Substitutions in a minibinder against an Anaerococcus zinc ribbon protein

The target was a zinc ribbon domain-containing protein from Anaerococcus, possibly represented here by a single domain. The site lay in its N-terminal portion, on helical segments and their adjoining loops, and the binder was a three-helix protein of 92 residues. All structures and binding effects were computed rather than measured.

Target sequence: MDFLDGVFSKVSKASNKVSESAKTKLEESKLRKEYKNLEEEMNEALRLLGCEVYDRLEKGESLPDFKEDRENIKSLYEKLTSLNSQINILTSATRKCPNCGAIYEANSNFCPICGQKREVDG

Starting binder: NDDEDKEVLFELLKEFKEVVEEAQELVIKILENKGKADEETKEEDEEEAEEILAKFEDIKEIVALIDDKDLRDELIEEIEKRIKKFKEEINN

Each round was compared with the parent sequence, meaning the best design up to that point. Residues belong to the binder unless assigned to the target.

1. K14->N/E15->Y altered helix 1, where K14 had grazed target F8 and E15 had grazed target L26 and S29. Once the pair was in the sequence, predicted affinity was higher, and both were kept. N14 packed against target F8, while Y15 remained marginal. New contacts elsewhere, including L12 against target L26, may have contributed.

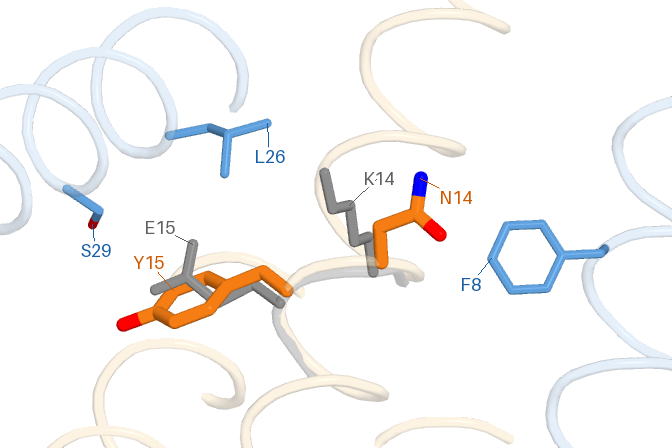
E15->Y and K14->N near target F8, L26 and S29, with old side chains gray, new ones orange and target residues blue. Throughout, dashed lines are the polar contacts of just the one model drawn; a bond that most other predictions lack is treated as absent in the text.

2. E51->N/K55->N/L71->I replaced a salt bridge to target K36, a lysine without a steady partner, and a leucine that brushed target V7, V11 and N16. In this model, the binder appeared better at binding, and all three were carried forward. N51 hydrogen-bonded to target K36 and E40, N55 packed against target K33, and I71 against target K10 and V11. Less positive charge near the target's lysines and a closer fit in helix 3 were both plausible causes.

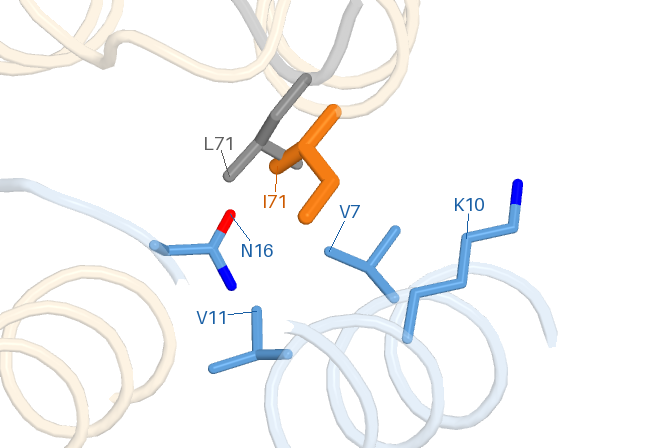
L71->I near target V7, K10, V11 and N16.

3. E78->K reversed the charge of a helix 3 residue that lay against target F3. Its predicted affinity exceeded that of the parent sequence, and it was retained. K78 hydrogen-bonded to the backbone of target F3 and packed against target V7, while F16 and V20 gained contact with target F3. Lysine probably suited this position because its hydrocarbon stem could cover a nonpolar surface while its amine reached the backbone.

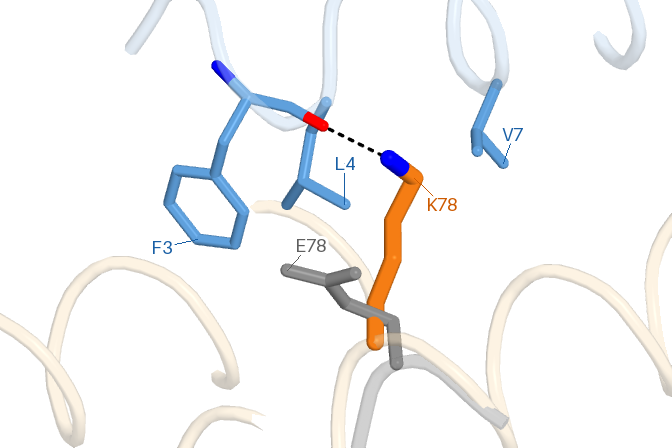
E78->K near target F3, L4 and V7.

4. I66->W/D70->Q/L75->V changed a loop residue that skimmed target K17, an aspartate paired with target K10, and a leucine resting on target V7. With these in place, predicted affinity was far lower, and the parent sequence stood. W66 reached target V11 and N16, and V75 still met target V7, but Q70 had no steady partner. The lost salt bridge or the strain of accommodating tryptophan may have outweighed the added contacts.

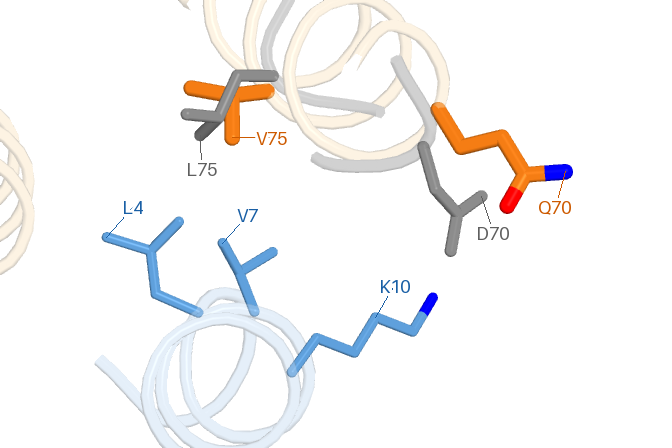
L75->V and D70->Q near target L4, V7 and K10.

5. In F10->N/F16->Y/L65->Q, F10 had covered target F8, V11 and S12, F16 had met target F3 and L4, and L65 had met target A22 and K25. The modelled binder was much worse at binding and was discarded. Q65 hydrogen-bonded to target S19 and the backbone of target A22, but N10 only grazed target F8 and Y16 lost steady contact. The new polar bonds apparently could not offset the lost hydrophobic packing, although no single substitution could be blamed.

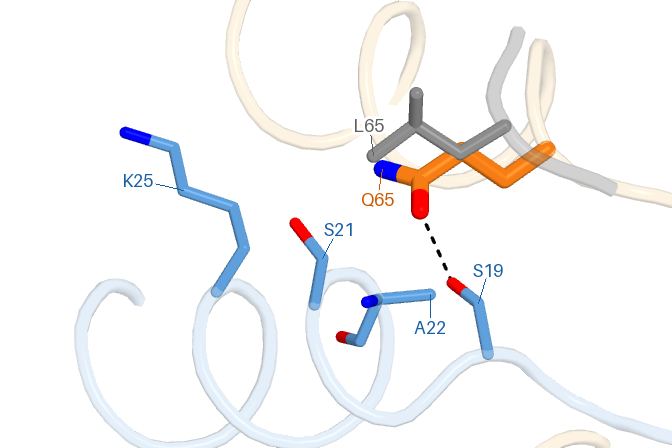
L65->Q near target S19, S21, A22 and K25.

6. K17->D/E44->Q replaced a lysine lying across target M1, F3, L4 and F8, and a glutamate with no steady contact. The predicted affinity trailed that of the parent sequence, which was kept. D17 touched only target M1, and Q44 scarcely reached target R47. Aspartate was probably too short and polar to cover the nonpolar patch as the lysine stem had.

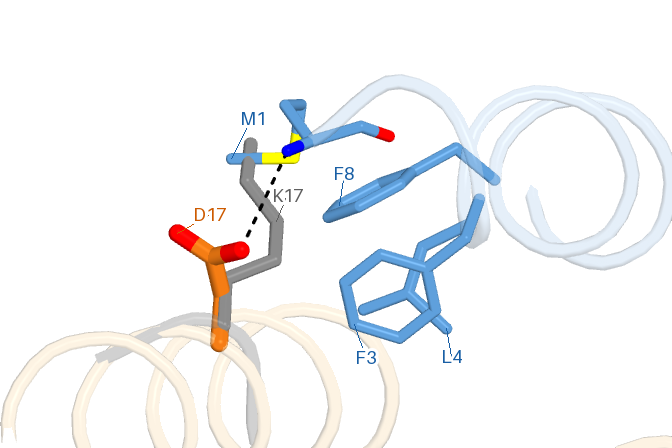
K17->D near target M1, F3, L4 and F8.

7. L13->K/D58->S/E74->R changed a leucine against target V7 and F8, an aspartate hydrogen-bonded to target S29, and a glutamate that met target V7 and paired with target K10. Predicted affinity fell sharply, and the set was rejected. K13 instead contacted target L4 and formed a salt bridge with target D5, S58 kept its hydrogen bond, and R74 sat near the like charge of target K10. Disrupted hydrophobic packing and charge repulsion were both likely costs.

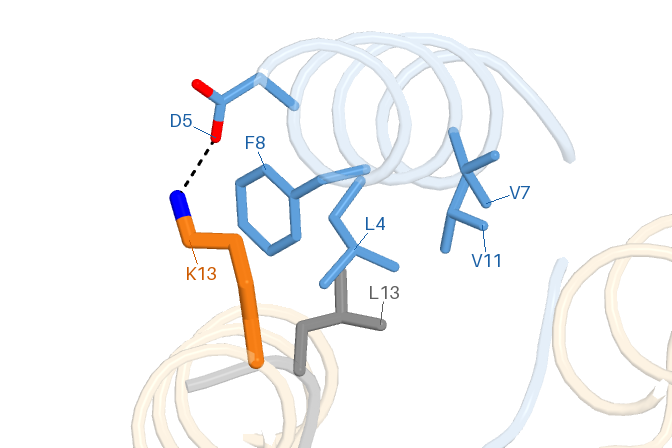
L13->K near target L4, D5, V7, F8 and V11.

8. L13->M/F16->Y made conservative changes to the leucine against target V7 and F8 and the phenylalanine against target F3 and L4. In the model, they left the binder far worse at binding, and neither was kept. M13 met target L4 and V7 but lost target F8, while Y16 retained only target F3. This suggested that the patch was sensitive to shape as well as to hydrophobicity.

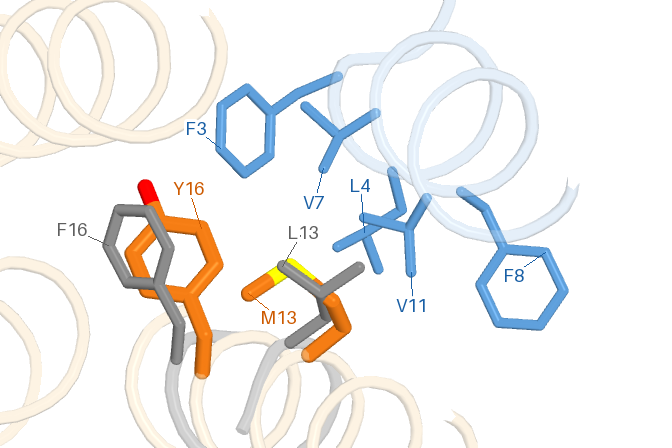
L13->M and F16->Y near target F3, L4, V7, F8 and V11.

9. F16->H/K17->Y/D67->A replaced two neighbors that together covered target M1, F3, L4 and F8, and a loop aspartate against target K17. The computed affinity fell far short of that of the parent sequence, which remained in place. H16 had no steady contact, Y17 kept only target M1 and F8, and A67 scarcely touched target K17. Neither new ring held target F3 or L4, which probably explained much of the loss.

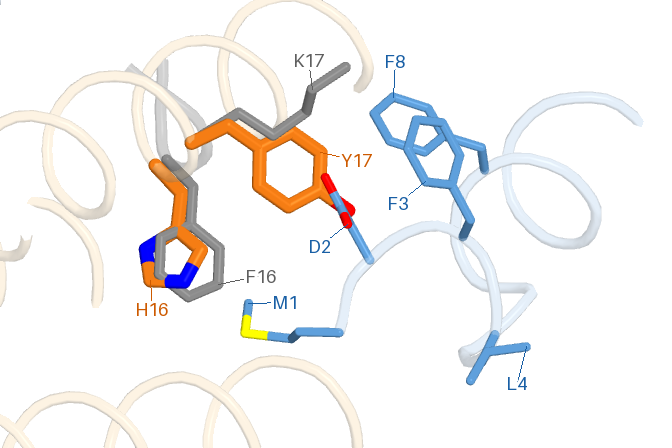
K17->Y and F16->H near target M1, D2, F3, L4 and F8.

10. D5->W replaced an aspartate that packed against target K17 and V18, hydrogen-bonded to the latter's backbone and formed a salt bridge with target K23. Once tryptophan was present, predicted affinity was lower, and it was not adopted. W5 spread over target V11 and the target loop from A14 to V18, bonding to the backbone of target N16. The broader contact seemed to be worth less than the aspartate's specific polar interactions.

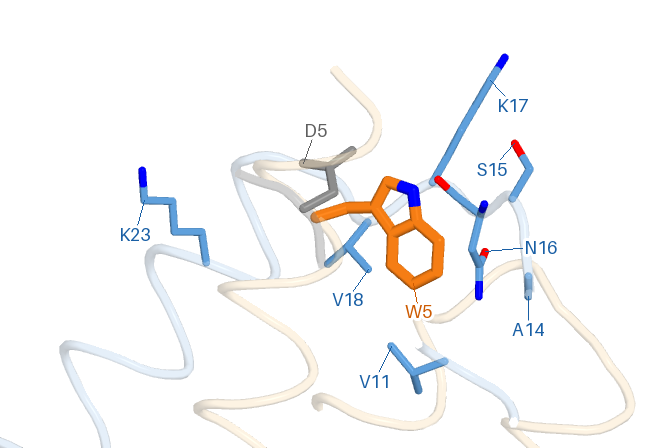
D5->W near target V11, A14, S15, N16, K17, V18 and K23.

11. D67->E lengthened the acidic loop residue that rested on target K17. The modelled binder appeared no better or worse at binding, so D67 stayed. E67 made the same contact with the same charge, suggesting that the extra length mattered little here.

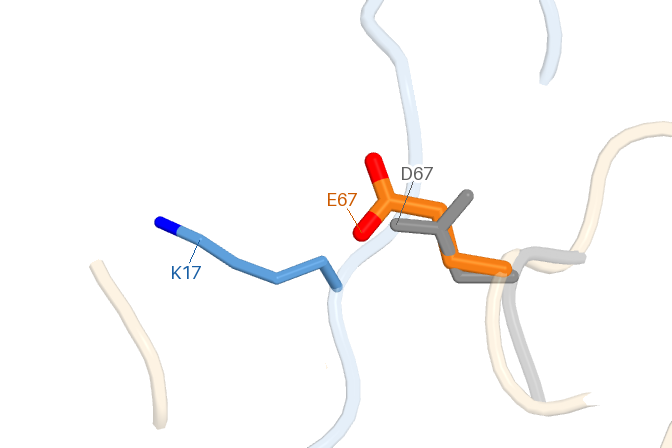
D67->E beside target K17.

12. In Y15->A/E40->K/D67->E, Y15 had by now settled against target L26, S29, K30 and K33, hydrogen-bonding to the side chain and backbone of target S29. E40 had no steady partner, and D67 rested on target K17. Predicted affinity trailed far behind that of the parent sequence, and the variant was dropped. Neither A15 nor K40 held the target, E67 kept its contact, and L12 and V19 lost theirs with target L26 and K33. Since D67->E alone had been neutral, removal of the tyrosine was the likeliest cause, although K40 could not be excluded.

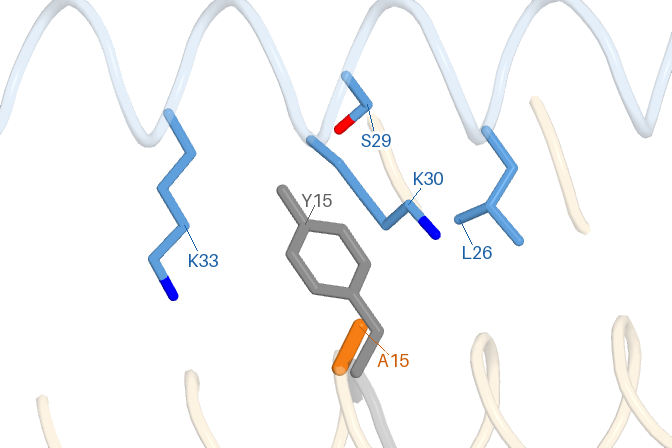
Y15->A near target L26, S29, K30 and K33.

13. F10->K/E40->Y/E44->R replaced the phenylalanine over target F8, V11 and S12, and two helix 2 glutamates lacking steady contacts. With these in the sequence, predicted affinity was higher, and the variant became the parent sequence. K10 kept only target F8, but Y40 packed against target R47, and R44 formed salt bridges with target E40 and E44. Charge complementarity along helix 2 probably compensated for the reduced packing, and position 10 evidently did not require a ring in this context.

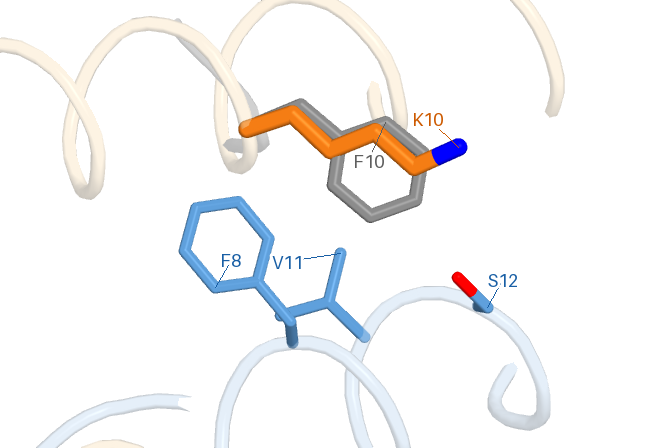
F10->K near target F8, V11 and S12.

14. D5->E/L12->R changed the aspartate engaging target K17, V18 and K23, and the leucine against target L26. The binder was predicted to be far worse at binding, and both were rejected. The variant could not be placed reliably on the target, so its contacts offered no explanation. Glutamate may have been too long for the aspartate's bonding geometry, or arginine ill-suited to a leucine flanked by target lysines.

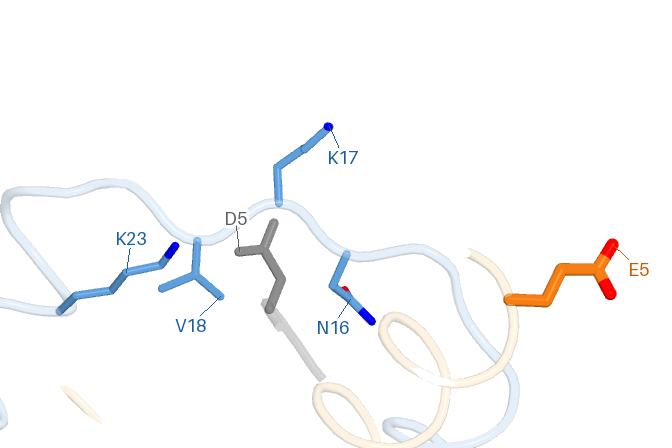
D5->E, with the variant overlaid on the earlier design's pose, near target N16, K17, V18 and K23.

15. In D2->N/N14->F/E22->D, D2 had hydrogen-bonded to target S15, N14 had only brushed target F8, and E22 had paired with target K33 and bonded to target N37. The predicted affinity roughly equalled that of the parent sequence, which was retained. N2 added a bond to the backbone of target N16 and F14 packed against target F8, while D22 kept the salt bridge but lost target N37. Small gains and losses may have cancelled.

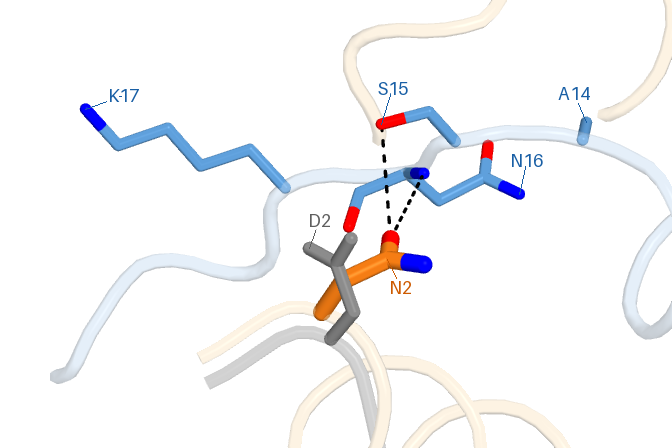
D2->N near target A14, S15, N16 and K17.

16. L13->Y/D58->K/I66->M replaced the leucine then against target L4, V7 and F8, the aspartate bonded to target S29, and an isoleucine grazing target N16. Once these were introduced, predicted affinity was much lower, and none was kept. The binding arrangement was too uncertain for contacts to be assigned. Tyrosine may have crowded the hydrophobic patch, or K58 may have been repelled by the lysine-rich target helix.

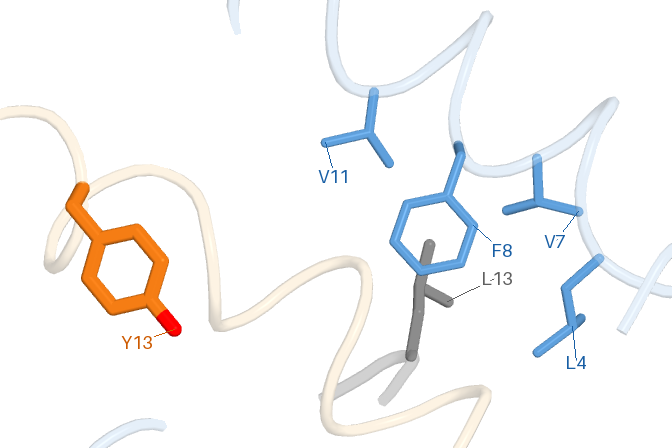
L13->Y, with the variant overlaid on the earlier design's pose, near target L4, V7, F8 and V11.

17. K6->I/N55->D/E74->K changed a lysine bonded to the backbone of target S12, an asparagine against target K33, and the glutamate that met target V7 and paired with target K10. In this model, the binder appeared far worse at binding, and the parent sequence stood. I6 packed against target S12 without the hydrogen bond, and D55 gained salt bridges with target K33 and K36. K74 touched target F3 but lay near target K10, so repulsion was again a plausible cost, as in round 7.

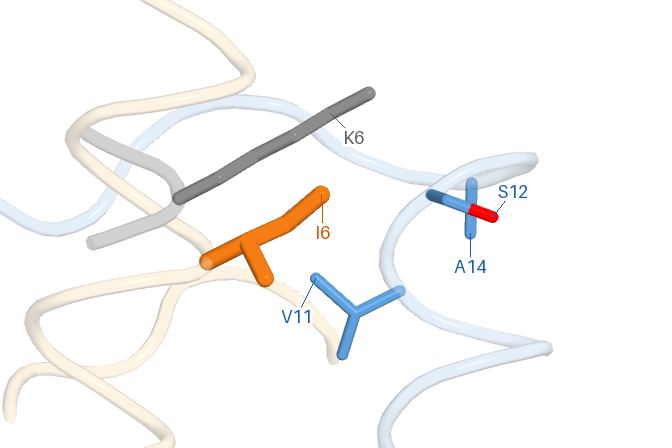
K6->I near target V11, S12 and A14.

The best design overall came from round 13 and carried F10->K/K14->N/E15->Y/E40->Y/E44->R/E51->N/K55->N/L71->I/E78->K. It was predicted to bind far better than the starting binder, and its interface was modelled with confidence.

Final binder: NDDEDKEVLKELLNYFKEVVEEAQELVIKILENKGKADEYTKERDEEEAENILANFEDIKEIVALIDDKDIRDELIEKIEKRIKKFKEEINN

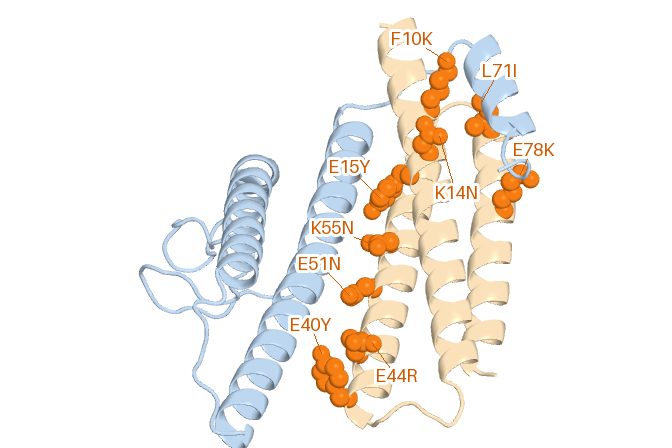
The final complex, with the target pale blue, the binder pale orange and side chains that differ from the start shown as orange spheres.

The predictions favored close coverage of the hydrophobic patch formed by target F3, L4, V7 and F8, using leucine at binder position 13, phenylalanine at 16 and long lysine side chains at 17 and 78, with isoleucine at 71 against target V11. Along the adjacent target helix, they favored leucine at 12 and tyrosine at 15, against target L26 and S29. Around these contacts, the preferred charges complemented the target: aspartate at 5 for target K23, acids at 70 and 74 for target K10, and arginine at 44 for target E40 and E44, with tyrosine at 40 against target R47.

The changes to avoid were replacement of L13 or F16, even conservatively, shortening of Y15 or K17, a bulky ring at 5 and positive charge at 74. Position 67 accepted either acid. Only E78->K, D5->W and D67->E were tested alone, so the other preferences were inferred from combinations. Throughout, additional contacts did not guarantee higher predicted affinity when they came at the expense of established packing or charge pairs.